Side-chain requirements of a nanobody against a bacterial phosphatase-domain protein

The site on this bacterial tyrosine-specific protein phosphatase domain-containing protein posed a problem of mixed chemistry. Its largely helical surface placed nonpolar side chains beside amides, hydroxyls and charges, so a binder had to cover hydrophobic patches without stranding polar groups. All structures and binding effects described here were predicted by computation, and none was observed experimentally.

Target sequence: MYRFAPASENETIVYGSARPEYNDEKVLQWIEFMQSQGIKRVCCLLTQKKLKKYSNLLDLYQKEFGLKKVCWAPIEDFNLIDSRLLIQNILPFLSEANRQNEKVLVHCSAGIGRTGQVLTAWLVYERGFTNQSAISTVMRIKRNPYEFIVTSAMKGQNPKTAIAQFNSILDDCRIFGENNR

Starting nanobody: EVQLVESGGGVVQPGGSLRLSCAASGFTLDGFFMYWYRQAAGIERELIASISIRGITAYVDSVKGRFTISRDNSENTMYLQMNSLRAEDTGLYYCARLEIDLSDPSKNSVPAELYWGQGTLVTVSS

Computed backbone of the complex, before any changes:
Amino acid sequence: MYRFAPASENETIVYGSARPEYNDEKVLQWIEFMQSQGIKRVCCLLTQKKLKKYSNLLDLYQKEFGLKKVCWAPIEDFNLIDSRLLIQNILPFLSEANRQNEKVLVHCSAGIGRTGQVLTAWLVYERGFTNQSAISTVMRIKRNPYEFIVTSAMKGQNPKTAIAQFNSILDDCRIFGENNR
Amino acid sequence: EVQLVESGGGVVQPGGSLRLSCAASGFTLDGFFMYWYRQAAGIERELIASISIRGITAYVDSVKGRFTISRDNSENTMYLQMNSLRAEDTGLYYCARLEIDLSDPSKNSVPAELYWGQGTLVTVSS
Repeated sequence: MYRFAPASENETIVYGSARPEYNDEKVLQWIEFMQSQGIKRVCCLLTQKKLKKYSNLLDLYQKEFGLKKVCWAPIEDFNLIDSRLLIQNILPFLSEANRQNEKVLVHCSAGIGRTGQVLTAWLVYERGFTNQSAISTVMRIKRNPYEFIVTSAMKGQNPKTAIAQFNSILDDCRIFGENNR
Repeated sequence: EVQLVESGGGVVQPGGSLRLSCAASGFTLDGFFMYWYRQAAGIERELIASISIRGITAYVDSVKGRFTISRDNSENTMYLQMNSLRAEDTGLYYCARLEIDLSDPSKNSVPAELYWGQGTLVTVSS
């Protein structure tokens, strides 16, 4: 349920999922589920527009997990992630969870595209994966970090160019991770 | 063996409609990103529409609102419904499959390529 799974088969810290339904009771069930799985931190990729469909999702996350245990890093649906958002916000948040040995959950709407991009970047940044092995690993857990390609098609962009852009972002993440050790 | 066979092209007046088909064999169509491209005389092929594995569709601005991509998984066929056709829509129309296989990601270790059909001709004559 929720497409809840770790970033890789051997990953013990960083997990991915879909969003909860737009219903207060379902949100409470979702929070209970995360707690039952030992999740201590949440990284929410939903935009402000999507968050407004909930009564108080981020406030509930902060109440139940703690103010410093919640990262809001909005990414538009089907968009390529911004490397600055990754390097300055998301990866440091995941890295702190890893240092503290606390499980952290990353979610978008469907738990496929945006979540897939973040989990791929995490594997390259911290777990020593090559770009291709990280992408393949995330795909084996039924995510698709290439889902953003549909938006690139709206501009007539060759899918090979869009794939190269994502790989360039992963290269930046690998270099950043190597420089911070 | 993988095949993509386009059909449904023909001659139509401006403002008319055509429905193109892309019959797929040798693979399951809903496991791949699928595309429609077109090529006018003397121009490189241009992307016009896409459908993702989850069925999410996207269009370039020049066809948005006039063209609709869809698929029928029981017939393993992708479609392009073209309405309000204009002279500038004249060209060869190709379906294409992006060579990224989610069911066996180990096969994606090579750079991604597009697999093309043979094309079907659409002529919009005033």

Numbering ran sequentially along each chain and followed no antibody scheme. Initially, the nanobody's CDR2 loop lay against target Phe78, Ile112, Glu147 and Val150, while CDR3 reached from target Ser136 to Lys160. Each candidate was made from, and compared with, the best design so far, termed the incumbent.

Aspartate in place of both Arg54 and Gly55 lowered predicted affinity. Binder Arg54 had rested against target Ile112 and formed a salt bridge with Glu147, whereas Gly55 had no stable contact. The candidate could not be placed reliably. Repulsion from target Glu147 was a plausible cause, although the two mutations were not separated.

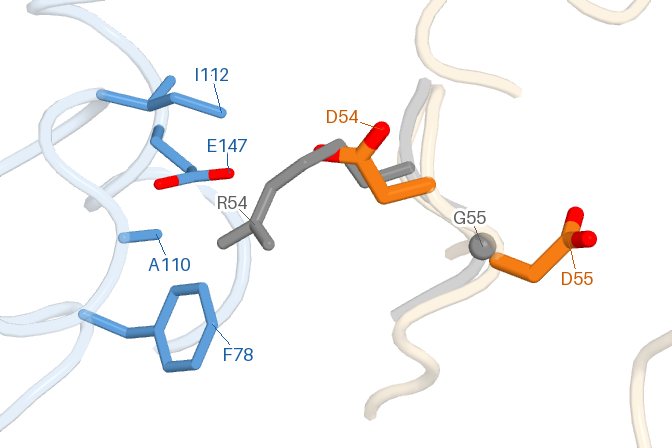
Aspartate in place of Arg54 and Gly55, overlaid on the earlier pose, with old side chains gray, new ones orange and target Phe78, Ala110, Ile112 and Glu147 blue. The close-ups each come from a single predicted structure, whose polar contacts are dashed; the discussion ignores those that don't recur across predictions.

Proline in place of Ile53 greatly improved predicted binding and was carried forward. The isoleucine had only grazed target Asn144, and proline made no persistent contact, but binder Phe33 now met target Ile149 and binder Ile100 met target Ile163. Because proline restricts the backbone, it may have acted indirectly by shaping CDR2.

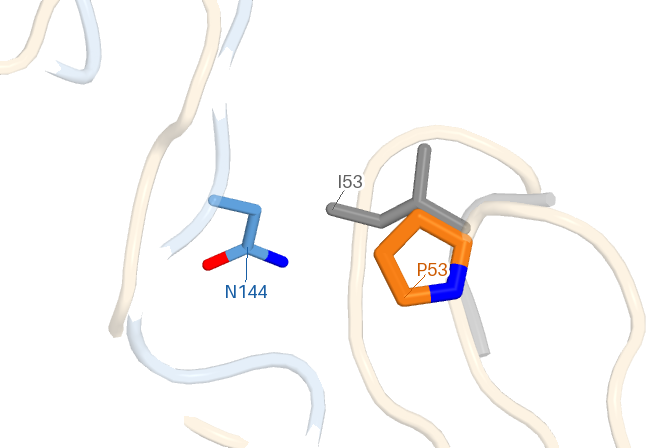
Proline in place of Ile53, with target Asn144.

Valine in place of Ile56, with glutamate in place of Tyr59, left predicted binding essentially unchanged, and the incumbent stayed. The smaller valine still covered target Phe78 and Val150, while binder position 59 remained marginal, near target Met154. An added contact between binder Leu47 and target Gly156 brought no evident benefit.

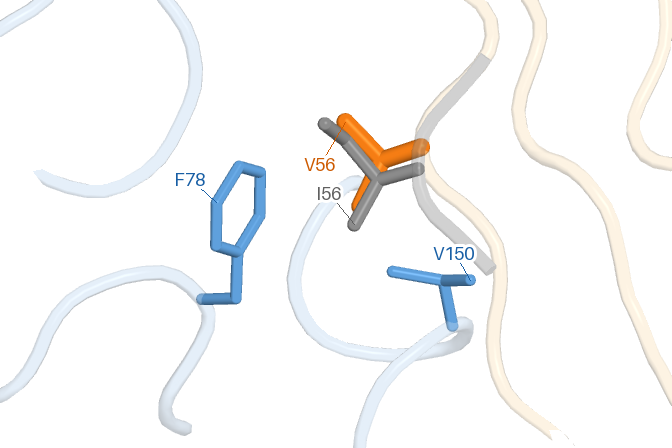
Valine in place of Ile56, with target Phe78 and Val150.

A candidate with serine in place of Arg54 and aspartate in place of Pro105 was superior by the score and became the incumbent. Serine gave up the contact with target Ile112 and exchanged the Glu147 salt bridge for a hydrogen bond. Proline had lain against target Ser136, Met139 and Arg140, whereas aspartate met Ser133 and made a backbone hydrogen bond to Thr130. Binder Asp101 gained a backbone bond to target Gln132, and binder Leu102 left target Asn144 and reached Gln132 and Ile135, suggesting that CDR3 had repositioned.

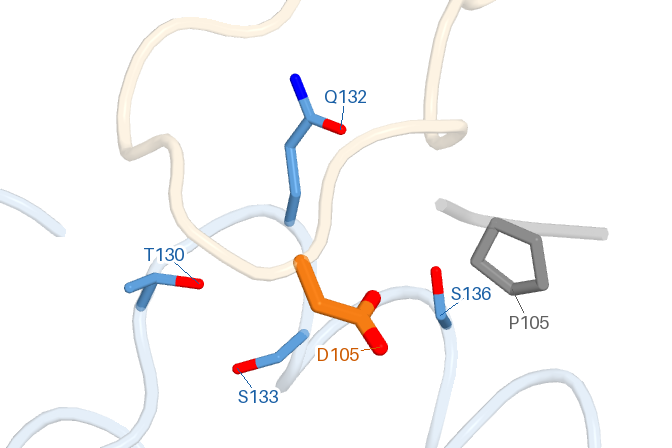
Aspartate in place of Pro105, the old binder overlaid on the new pose, with target Thr130, Gln132, Ser133 and Ser136.

Histidine in place of Pro53 and threonine in place of Asn108 were together expected to reduce affinity sharply. Binder Asn108 had made hydrogen bonds with target Asn131, Asn167 and Arg174, and the candidate had no dependable pose. The shorter, branched threonine may have disrupted that network, or removing the proline, itself scarcely in contact, may have loosened CDR2.

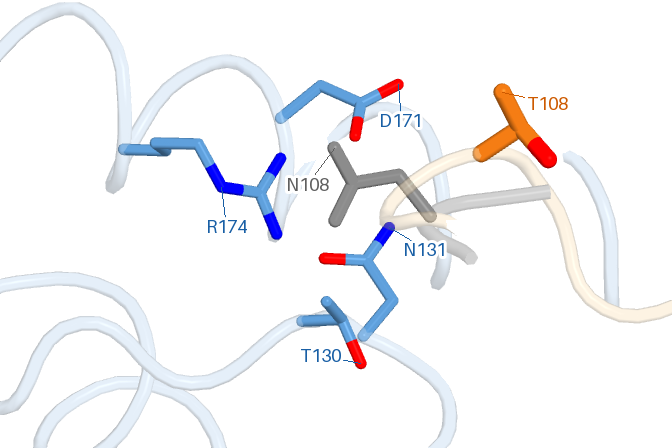
Threonine in place of Asn108, with target Thr130, Asn131, Asp171 and Arg174.

With arginine in place of Ser54 and aspartate in place of Tyr59, predicted affinity was higher, and both mutations were kept. Arginine again lay against target Ile112 and paired with Glu147, although binder Leu102 lost target Met139. Position 59 still only brushed target Met154. The restored charge pair was thus the likelier explanation, though it was not tested alone.

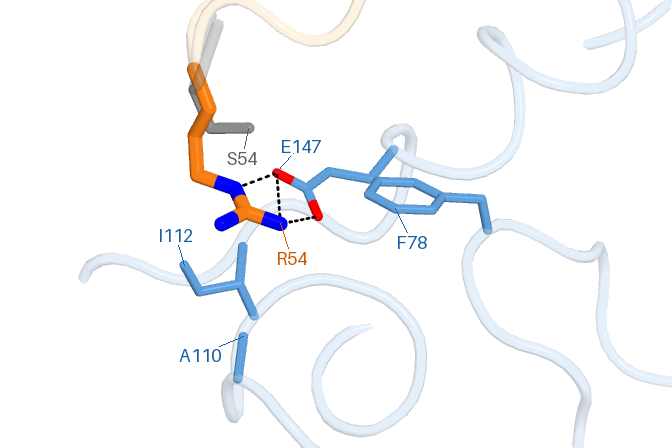
Arginine in place of Ser54, with target Phe78, Ala110, Ile112 and Glu147.

Valine in place of Arg54, combined with serine in place of Val110, was expected to hurt. The salt bridge to target Glu147 disappeared, and position 110 traded packing against target Ile163 and Asn167 for contact and a hydrogen bond with Tyr146. Binder Lys107 and Asn108 also lost backbone bonds to target Thr130 and Asn167, respectively. Either mutation could have been responsible.

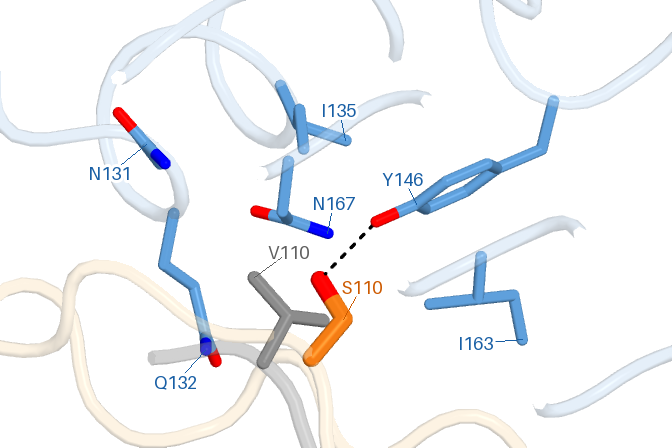
Serine in place of Val110, with target residues including Tyr146, Ile163 and Asn167.

Proline in place of Asp105, as a single mutation, greatly reduced predicted binding. The residue returned to target Ser136 and Met139, binder Asp101 lost its bond to target Gln132, and binder Leu102 retreated from target Gln132 and Ile135 to Met139 and Asn144. This isolated the importance of position 105. Proline's rigid ring and missing amide hydrogen may have mattered more than the lost charge, since the aspartate had formed no salt bridge.

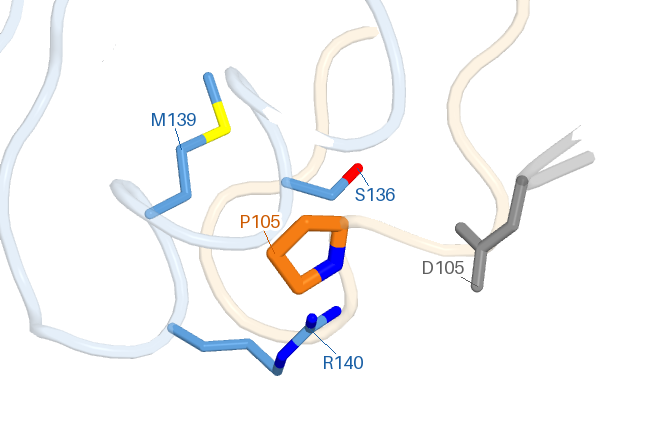
Proline in place of Asp105, the old binder overlaid on the new pose, with target Ser136, Met139 and Arg140.

Leucine in place of Ser103 and serine in place of Val110 gave a candidate far inferior by the score. Position 103 lost its backbone hydrogen bond to target Gln132. Serine at 110 again left target Ile163 and Asn167 for Tyr146, and binder Ala112 also lost Ile163. New contacts with target Val150 apparently could not compensate for the disturbed CDR3.

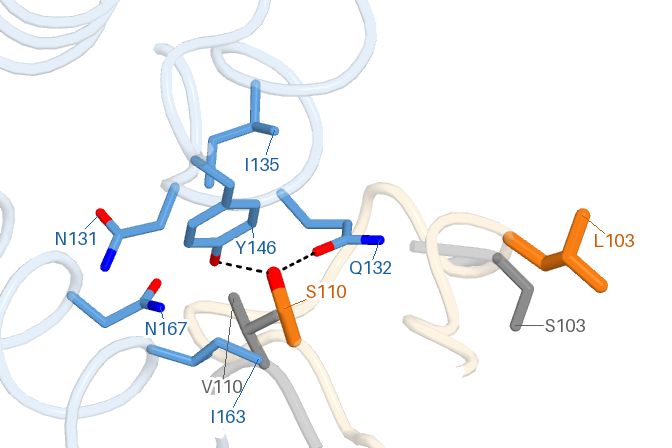
Serine in place of Val110 and leucine in place of Ser103, with target Gln132, Tyr146, Ile163 and Asn167.

Predicted affinity was much lower with aspartate in place of both Leu102 and Ser109. The leucine had packed against target Gln132 and Ile135, and the serine had made a backbone bond to Gln132. No trustworthy pose emerged, but burying a carboxylate against the nonpolar Ile135 would plausibly have been costly.

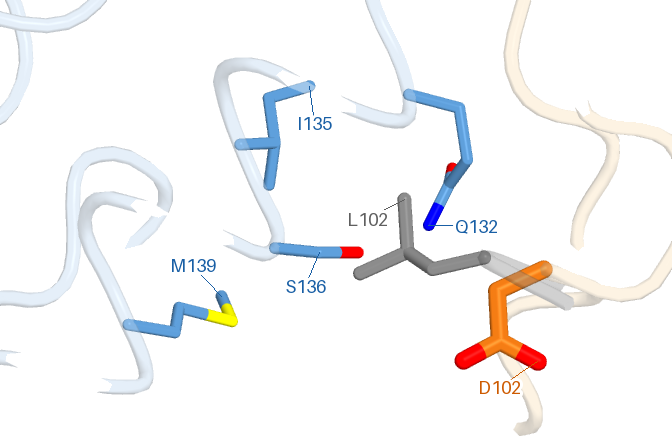
Aspartate in place of Leu102, with target Gln132, Ile135, Ser136 and Met139.

Leucine in place of Asn108, with serine in place of Leu114, was expected to hurt severely. The binding geometry was uncertain, but both mutations reversed the character of a contact. Leucine lacked the amide that had bonded to target Asn131 and Arg174, and serine offered little hydrophobic surface to target Pro159.

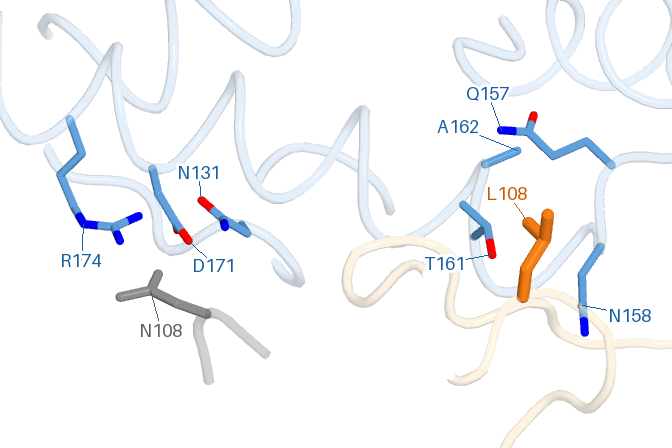
Leucine in place of Asn108, overlaid on the earlier pose, with target residues including Asn131, Asp171 and Arg174.

Threonine in place of Ser106 and aspartate in place of Ser109 left predicted binding about the same, and neither was adopted. Position 106 stayed at the fringe of target Thr130, and position 109 kept its backbone bond to target Gln132, although contacts with target Ile149 and Gly156 lapsed elsewhere. This tolerance of aspartate at 109 implicated position 102 in the earlier paired loss.

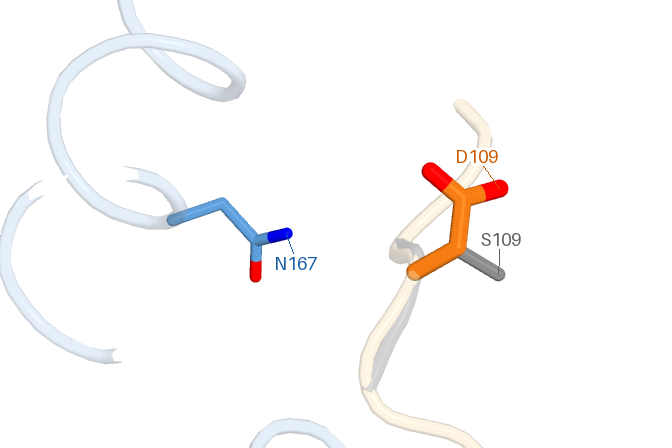
Aspartate in place of Ser109, with target Asn167.

Serine in place of Leu102, together with threonine in place of Ser103, was expected to reduce affinity greatly. The small serine lost the leucine's packing against target Gln132 and Ile135, and binder positions 103 and 104 both lost backbone bonds to Gln132. Packing and hydrogen bonding may have been interdependent here, though neither mutation was isolated.

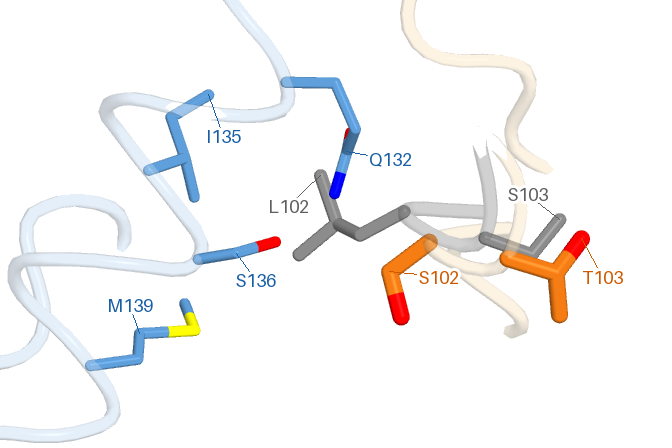
Serine in place of Leu102 and threonine in place of Ser103, with target Gln132, Ile135, Ser136 and Met139.

With isoleucine in place of Leu102 and glutamate in place of Leu114, predicted affinity was far lower. The complex could not be modelled with confidence, so contacts offered no explanation. Glutamate may have been ill suited to the nonpolar ring of target Pro159, or isoleucine's different branching may have fitted poorly beside target Gln132 and Ile135.

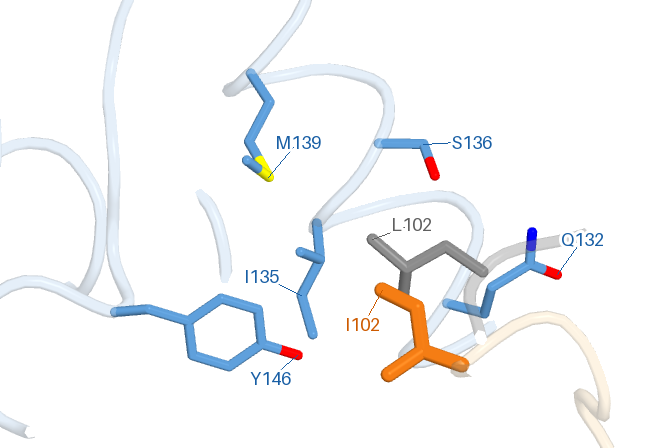
Isoleucine in place of Leu102, with target Gln132, Ile135, Ser136, Met139 and Tyr146.

Valine in place of Gly31 and proline in place of Asp105 produced a candidate inferior by the score. Position 31 made no lasting contact in either form. Proline again settled on target Ser136 and Met139, while binder Asp101 and Leu102 lost target Gln132. The contacts did not explain why the penalty was smaller than with proline alone.

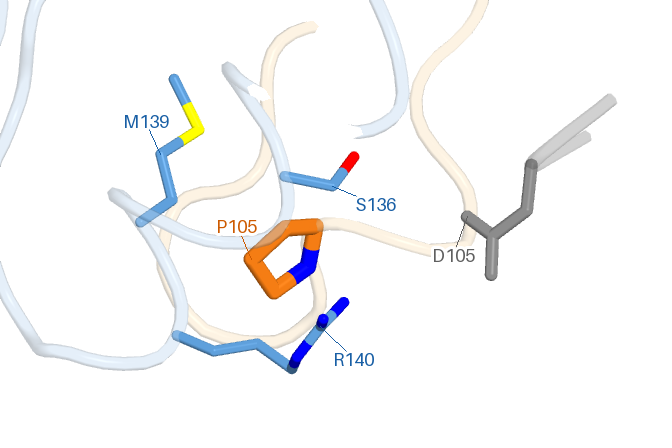
Proline in place of Asp105, the old binder overlaid on the new pose, with target Ser136, Met139 and Arg140.

The best design overall carried proline in place of Ile53, aspartate in place of Tyr59 and aspartate in place of Pro105, with Arg54 restored. Its predicted affinity was far higher than that of the starting nanobody, and its interface was modelled with confidence.

Final nanobody: EVQLVESGGGVVQPGGSLRLSCAASGFTLDGFFMYWYRQAAGIERELIASISPRGITADVDSVKGRFTISRDNSENTMYLQMNSLRAEDTGLYYCARLEIDLSDDSKNSVPAELYWGQGTLVTVSS

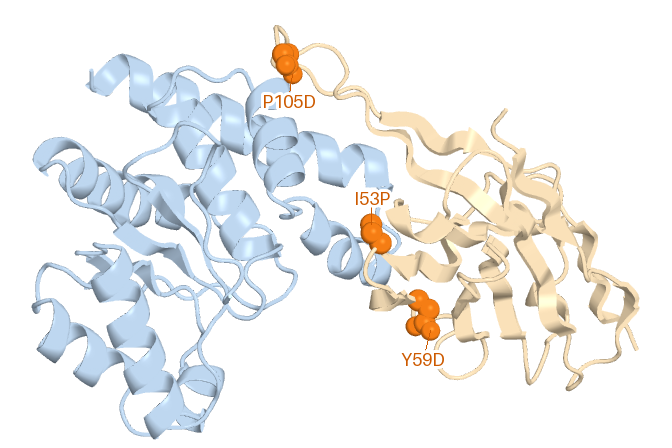
The final complex, with the target pale blue, the binder pale orange and side chains differing from the start as orange spheres.

The predictions favored a CDR3 whose backbone bonded to target Thr130 and Gln132, with the amide of binder Asn108 engaging target Asn131 and Arg174. Around this polar core they favored hydrophobic side chains: binder Leu102 on target Ile135, Val110 on Ile163 and Leu114 on Pro159. In CDR2, arginine at 54 appeared to suit target Glu147, and either isoleucine or valine at 56 covered target Phe78 and Val150. These preferences were inferred from paired mutations, and only two were isolated: proline over isoleucine at 53, and aspartate over proline at 105. The choices to avoid, by the same predictions, were proline at 105, paired acids at 54 and 55, loss of the amide at 108, and polar residues at 102, 110 or 114.